# Mutating a minibinder against ribonuclease H

The target is ribonuclease H from Chlorobium phaeobacteroides.

Target sequence: MQKKIIVYTDGACSGNPGKGGWGALLMYGASTREISGYSPATTNNRMELSAAIEALETLKEPCIVHLYSDSSYLVNAINEGWLKRWTANNWKTAAKKSVENIDLWQKILTLIKLHDVTFHKVKGHSDNPYNNRCDELARQAIKNNR

Starting binder: MDIFSDPSDLKRKKIVVAAFEVFGQEEKDERVKRRGVRLYKALYSRKGSSKRALREIERELRKVSSDDDAVSAAIAAARRVFESR

Folding the sequences together gives this model.
Amino acid sequence: MQKKIIVYTDGACSGNPGKGGWGALLMYGASTREISGYSPATTNNRMELSAAIEALETLKEPCIVHLYSDSSYLVNAINEGWLKRWTANNWKTAAKKSVENIDLWQKILTLIKLHDVTFHKVKGHSDNPYNNRCDELARQAIKNNR
Amino acid sequence: MDIFSDPSDLKRKKIVVAAFEVFGQEEKDERVKRRGVRLYKALYSRKGSSKRALREIERELRKVSSDDDAVSAAIAAARRVFESR
Repeated sequence: MQKKIIVYTDGACSGNPGKGGWGALLMYGASTREISGYSPATTNNRMELSAAIEALETLKEPCIVHLYSDSSYLVNAINEGWLKRWTANNWKTAAKKSVENIDLWQKILTLIKLHDVTFHKVKGHSDNPYNNRCDELARQAIKNNR
Repeated sequence: MDIFSDPSDLKRKKIVVAAFEVFGQEEKDERVKRRGVRLYKALYSRKGSSKRALREIERELRKVSSDDDAVSAAIAAARRVFESR
């Protein structure tokens, strides 16, 4: 039986581009893991994707994952079928430009072939303590690298 | 605790993910791609050193695919992660 994991992720960036951070909180029963990271020249969207990638890569084996993110960019790409469409059309937008962040999207595709992931949108800047903790982790990563 | 990788195990997992990301991009035969996904799941769950993972990836991909360019690209991607900090 695959194990069921609850994941919260968040990204932050002090500019566009600028110093960025990401945070993730993973929960399996009573066990929790917090991870975070820093990137010196990045965007908020790249940090949102990176949080999901790093969280999924920390799992030892294929899992059932419920991933919660306040990023419409991440969640809609999956849930509205944008990612599937991009793979079918050689990663082009309607305007025939290359989709941004292809490198990170390709890693997400590789990880969701491994894990059974459901992406859930959460409201940013809400009373959700898990999402707030991920935001704190992301911002602290930036502060620790000023 | 048991489900979350420690630092040494995390590198091995990143090596496996990198290999199969590139393999999935480069291999064109859909049947071979599907066999690759099965192999990916198996290798991801294994224990062992990062160096052993590199050897296992090459050995097993060559059994699954006759596309030398796809296999070589996947191995190169895995090696780049192995050689990174």

All structures and binding outcomes here are computer predictions, not measurements.

## p.Ile3Val + p.Asp9Glu + p.Tyr44Trp

Binder Ile3 lies against target residues including Tyr28, Asp9 grazes target Lys60, and Tyr44 hydrogen-bonds to the target backbone at Leu56, Glu57 and Leu59. What does resizing all three do?

Predicted affinity rises slightly, making this the baseline. Trp44 keeps the Leu59 bond and reaches target Leu111 as well as Leu114, while Val3 and Glu9 lose contacts. The larger ring may cover these leucines better, though its effect is not isolated.

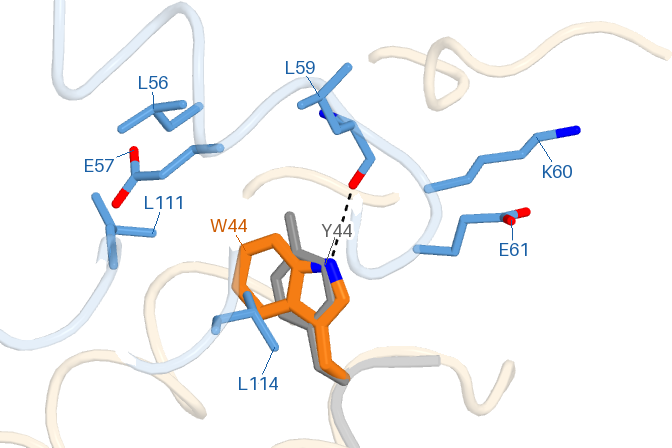
Binder p.Tyr44Trp (old side chain gray, new orange), with target residues including Leu59, Leu111 and Leu114 in blue. These views use one predicted model apiece and draw its polar contacts as dashes; the discussion ignores those that don't recur across predictions.

## p.Asp2Ser + p.Glu21Thr

What if the binder gives up two acids: Asp2, whose backbone bonds to target Lys60, and Glu21, which rests against target Gln106 and Thr110?

Predicted affinity increases slightly, and both mutations stay. Ser2 keeps the backbone bond, and Thr21 adds a hydrogen bond to Thr110, a plausible source of the gain.

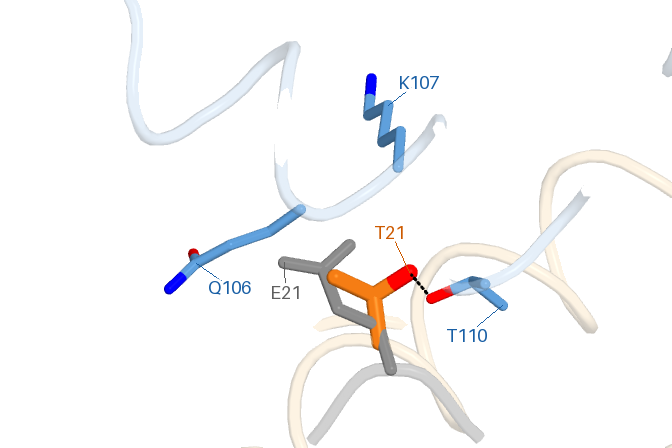
p.Glu21Thr beside target Gln106, Lys107 and Thr110.

## p.Ser5Ala + p.Leu10Lys + p.Arg34Glu + p.Ala42Arg

Binder Ser5 bonds to target Arg33 and Thr58, Leu10 touches target Glu57, and positions 34 and 42 make no lasting contact. Does changing them matter?

Predicted affinity holds level, so the baseline stands. Lys10 forms a salt bridge with target Glu54, but Ala5 loses the serine's hydroxyl bond, so the effects may be small or may cancel.

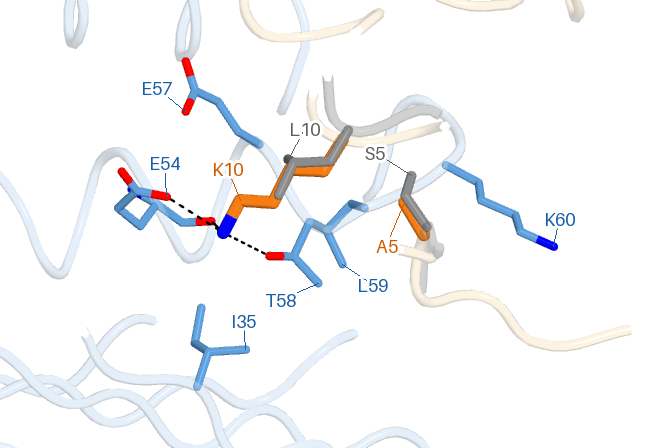
p.Ser5Ala and p.Leu10Lys near target Glu54, Glu57 and Thr58.

## p.Met1Ser + p.Leu10Lys + p.Gly24Ala + p.Tyr40Ala

Binder Tyr40 contacts target Thr110 and Leu114, while Met1 and Gly24 have no steady partners. How does the same Leu10 replacement fare when these three change too?

Predicted affinity rises, giving a new baseline. Lys10 again pairs with target Glu54, and Ala40 only brushes Leu114. Alanine may stabilize the binder's first helix better than flexible Gly24, but no single mutation can take the credit.

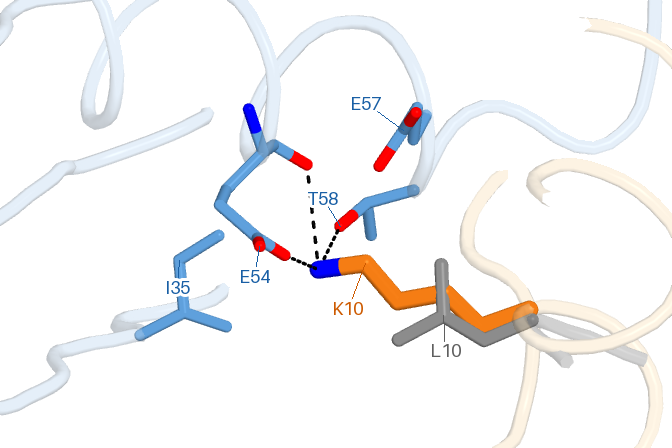
p.Leu10Lys with target Glu54, Glu57 and Thr58.

## p.Ser1Gln + p.Ser2Ala + p.Ser5Ala

In the binder's opening loop, Ser1 and Ser2 skim target Lys60, and Ser5's hydroxyl bonds to the backbone of target Thr58. Are these serines needed?

Predicted affinity is essentially unchanged, and the variant is set aside. Ala5 retains its main-chain bonds to target Arg33 and Thr58, which suggests the hydroxyl is dispensable.

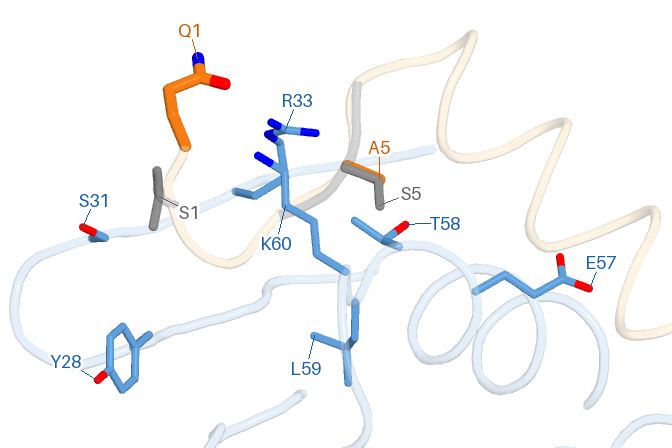
p.Ser5Ala and p.Ser1Gln near target Arg33, Thr58 and Lys60.

## p.Ser5Ala + p.Gly36Ala + p.Arg52Glu

What happens when binder Ser5, beside target Thr58, changes along with Gly36 and Arg52, helix residues without steady target contacts?

A slight increase in predicted affinity makes this the baseline. Ala5 nestles against Thr58, and binder Glu9 gains a salt bridge to target Lys60. Both features appear in the previous variant without benefit, so the cause may instead be helix stability or overall charge.

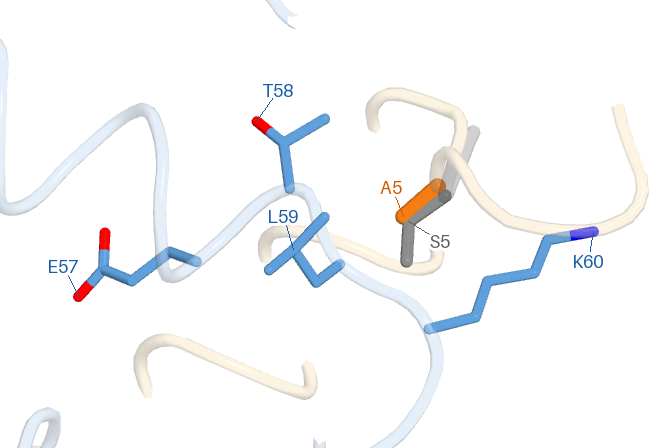
p.Ser5Ala beside target Glu57, Thr58, Leu59 and Lys60.

## p.Ala5Ser + p.Lys10His

Binder Ala5 touches target Thr58, and Lys10 bonds to target Glu54 and Thr58. How do serine and histidine compare?

Predicted affinity stays about the same, and neither is kept. His10 leans against target Glu57 and Thr58 without the salt bridge, hinting that this charge pair contributes little.

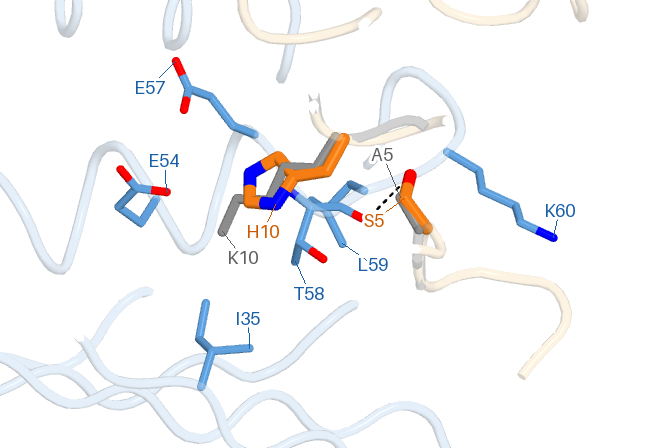
p.Ala5Ser and p.Lys10His with target Glu54, Glu57 and Thr58.

## p.Ser2Asp + p.Ala5Ser + p.Val17Ile + p.Trp44Tyr

Binder Ser2 and Ala5 sit by target Lys60 and Thr58, while Val17 and Trp44 both touch target Glu57 and Leu111. What comes of restoring three starting residues and enlarging Val17?

The baseline remains, since predicted affinity hardly moves. Ile17 meets target Thr110 and Leu111, and Tyr44 hydrogen-bonds to target Leu56, Leu59 and His115, perhaps compensating for its smaller ring.

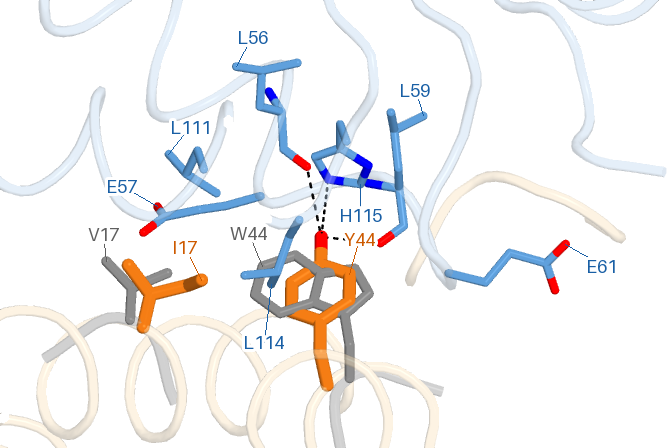
p.Trp44Tyr and p.Val17Ile among target Leu56, Leu59, Leu111 and His115.

## p.Glu9Arg + p.Lys10Leu + p.Val16Ile + p.Gln25Glu

Along the binder's first helix, Glu9 pairs with target Lys60, Lys10 with target Glu54, and Gln25 with target Gln106; Val16 has no regular partner. Does rearranging the charges here register?

Predicted affinity is flat, and nothing carries forward. Glu25 still bonds to Gln106, but both salt bridges vanish. Exposed charge pairs compete with water, which may explain the tolerance.

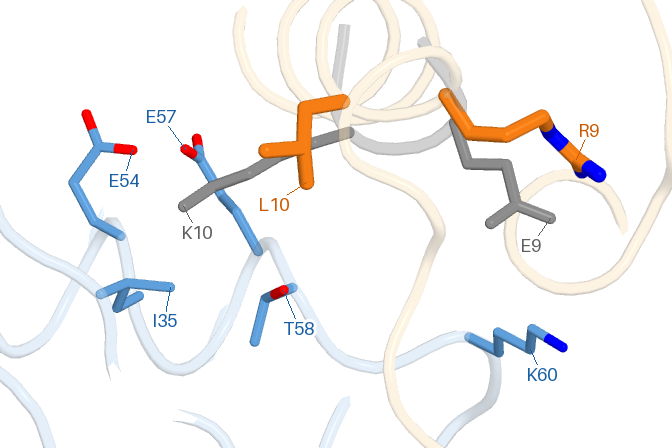
p.Lys10Leu and p.Glu9Arg near target Glu54, Thr58 and Lys60.

## p.Trp44His + p.Ser45Asn

Binder Trp44 spans target Glu57, Glu61, Pro62, Leu111, Leu114 and His115, with Ser45 at the edge of that patch. How does a smaller, more polar ring fare with asparagine next door?

Predicted affinity falls, so the baseline stays. Asn45 touches Pro62. His44 keeps the bond to target Leu59 but covers only Glu61 and Leu114, making lost nonpolar contact the likely cost.

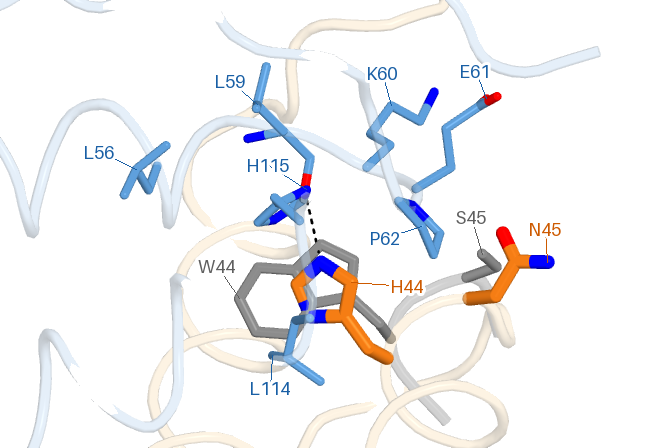
p.Trp44His and p.Ser45Asn by target Leu59, Glu61, Pro62 and Leu114.

## p.Val3Ile + p.Ala5Val + p.Glu9Asp + p.Trp44Tyr

Binder Val3, Ala5, Glu9 and Trp44 contact target Tyr28, Thr58, Lys60 and the Leu114 patch, respectively. What if the first two grow and the others shrink?

No real change in predicted affinity follows, and the variant is dropped. Ile3 and Val5 touch more of the target, while Asp9 loses the salt bridge. Tyr44 bonds to the target backbone and again seems a workable substitute for tryptophan.

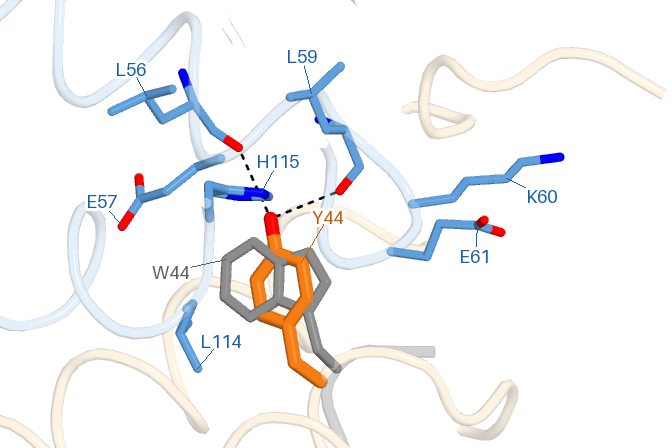
p.Trp44Tyr with target Leu56, Leu59, Leu114 and His115.

## p.Val3Leu + p.Glu9Asp + p.Lys10Arg + p.Trp44Gln

Binder Val3 touches target Tyr28, Glu9 and Lys10 form salt bridges, and Trp44 covers the target's Leu114 patch. What do three conservative swaps and a glutamine at 44 do?

Predicted affinity decreases sharply, and the baseline is retained. Both salt bridges survive and Leu3 gains contacts, but Gln44 reaches only Leu114. Losing the aromatic ring is the most likely cause.

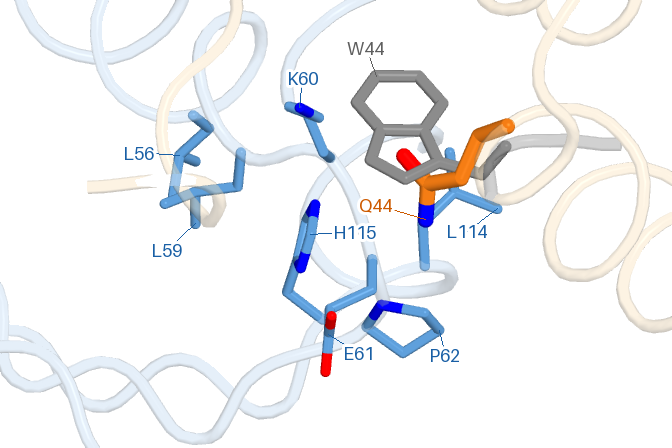
p.Trp44Gln near target Glu61, Pro62, Leu114 and His115.

## p.Phe4Arg + p.Ala5Tyr + p.Trp44Asn + p.Ser45Phe

Binder Phe4 lies across target strand residues including Leu26 and Met27, and Ala5 bonds to target Arg33 and Thr58. Trp44 and Ser45 sit by target Pro62. What if each aromatic site moves one position along?

Predicted affinity falls steeply, and the variant is discarded. The binder shifts, losing the backbone bonds at positions 3 and 5. Arg4 moves toward target Glu34 and Ile35, and Asn44 touches only target Leu114, although Phe45 covers much of the vacated patch. Ring placement probably matters, but the four effects cannot be separated.

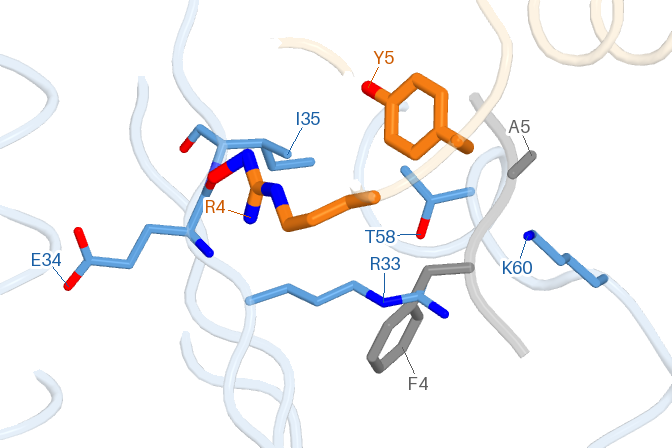
p.Phe4Arg and p.Ala5Tyr near target Arg33, Glu34, Ile35 and Thr58, with the old binder laid onto the new pose.

## p.Lys10Leu + p.Val16Ile + p.Gln25Glu + p.Lys47Pro

Binder Lys10 and Gln25 bond to target Glu54 and Gln106, Val16 lacks a steady partner, and Lys47 sits near the like-charged target Lys60. What does replacing all four do?

Predicted affinity is about level, leaving the baseline in place. Leu10 and Glu25 make only glancing contact, and Pro47 has none that lasts. Reduced repulsion may offset the lost bonds, or each may matter little.

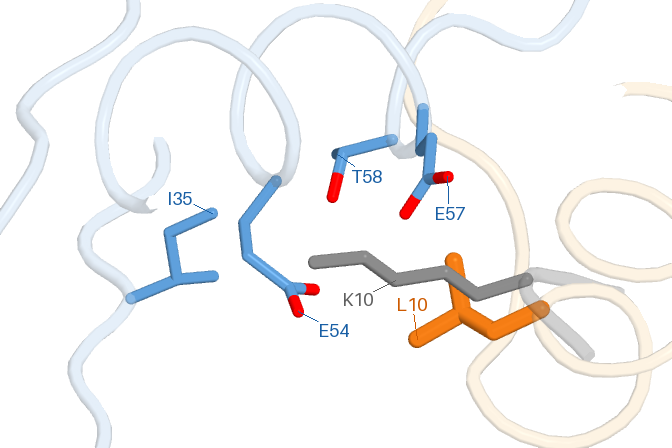
p.Lys10Leu beside target Glu54, Glu57 and Thr58.

## The resulting design

The best design is the baseline set by p.Ser5Ala + p.Gly36Ala + p.Arg52Glu, with predicted affinity far above that of the starting binder.

Final sequence: SSVFADPSEKKRKKIVVAAFTVFAQEEKDERVKRRAVRLAKALWSRKGSSKEALREIERELRKVSSDDDAVSAAIAAARRVFESR

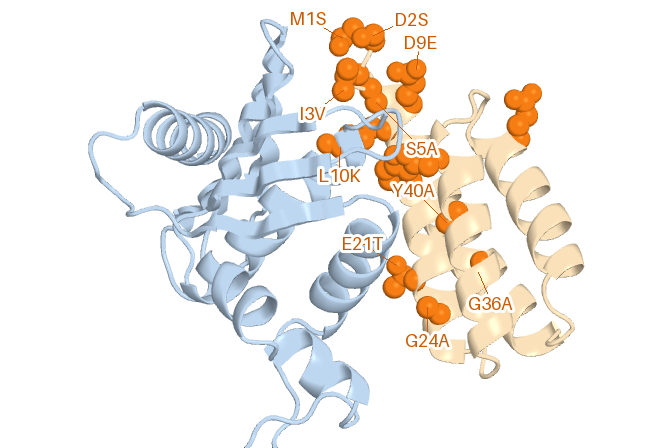
The final complex, with the target pale blue, the binder pale orange and side chains that differ from the start as orange spheres.

## What this target wants

The predictions favor a large aromatic residue at binder position 44, tryptophan or tyrosine, lying against target Glu61 and Leu114 while bonding to the backbone of Leu59. The best design also keeps binder Phe4 against the target's strands, flanked by modest side chains at positions 3 and 5, whose backbones bond to target Lys60, Arg33 and Thr58.

On the binder's first helix, the favored design places nonpolar Val17 by target Leu111 and small, polar Thr21 by target Thr110. Binder Lys14 pairs with target Glu54 and Glu57 but is never varied, whereas the salt bridges at positions 9 and 10 appear optional. Alanine in place of helical glycine accompanies two gains.

The predictions argue against histidine, glutamine or asparagine at position 44 and, less certainly, against arginine at 4 combined with a bulky ring at 5.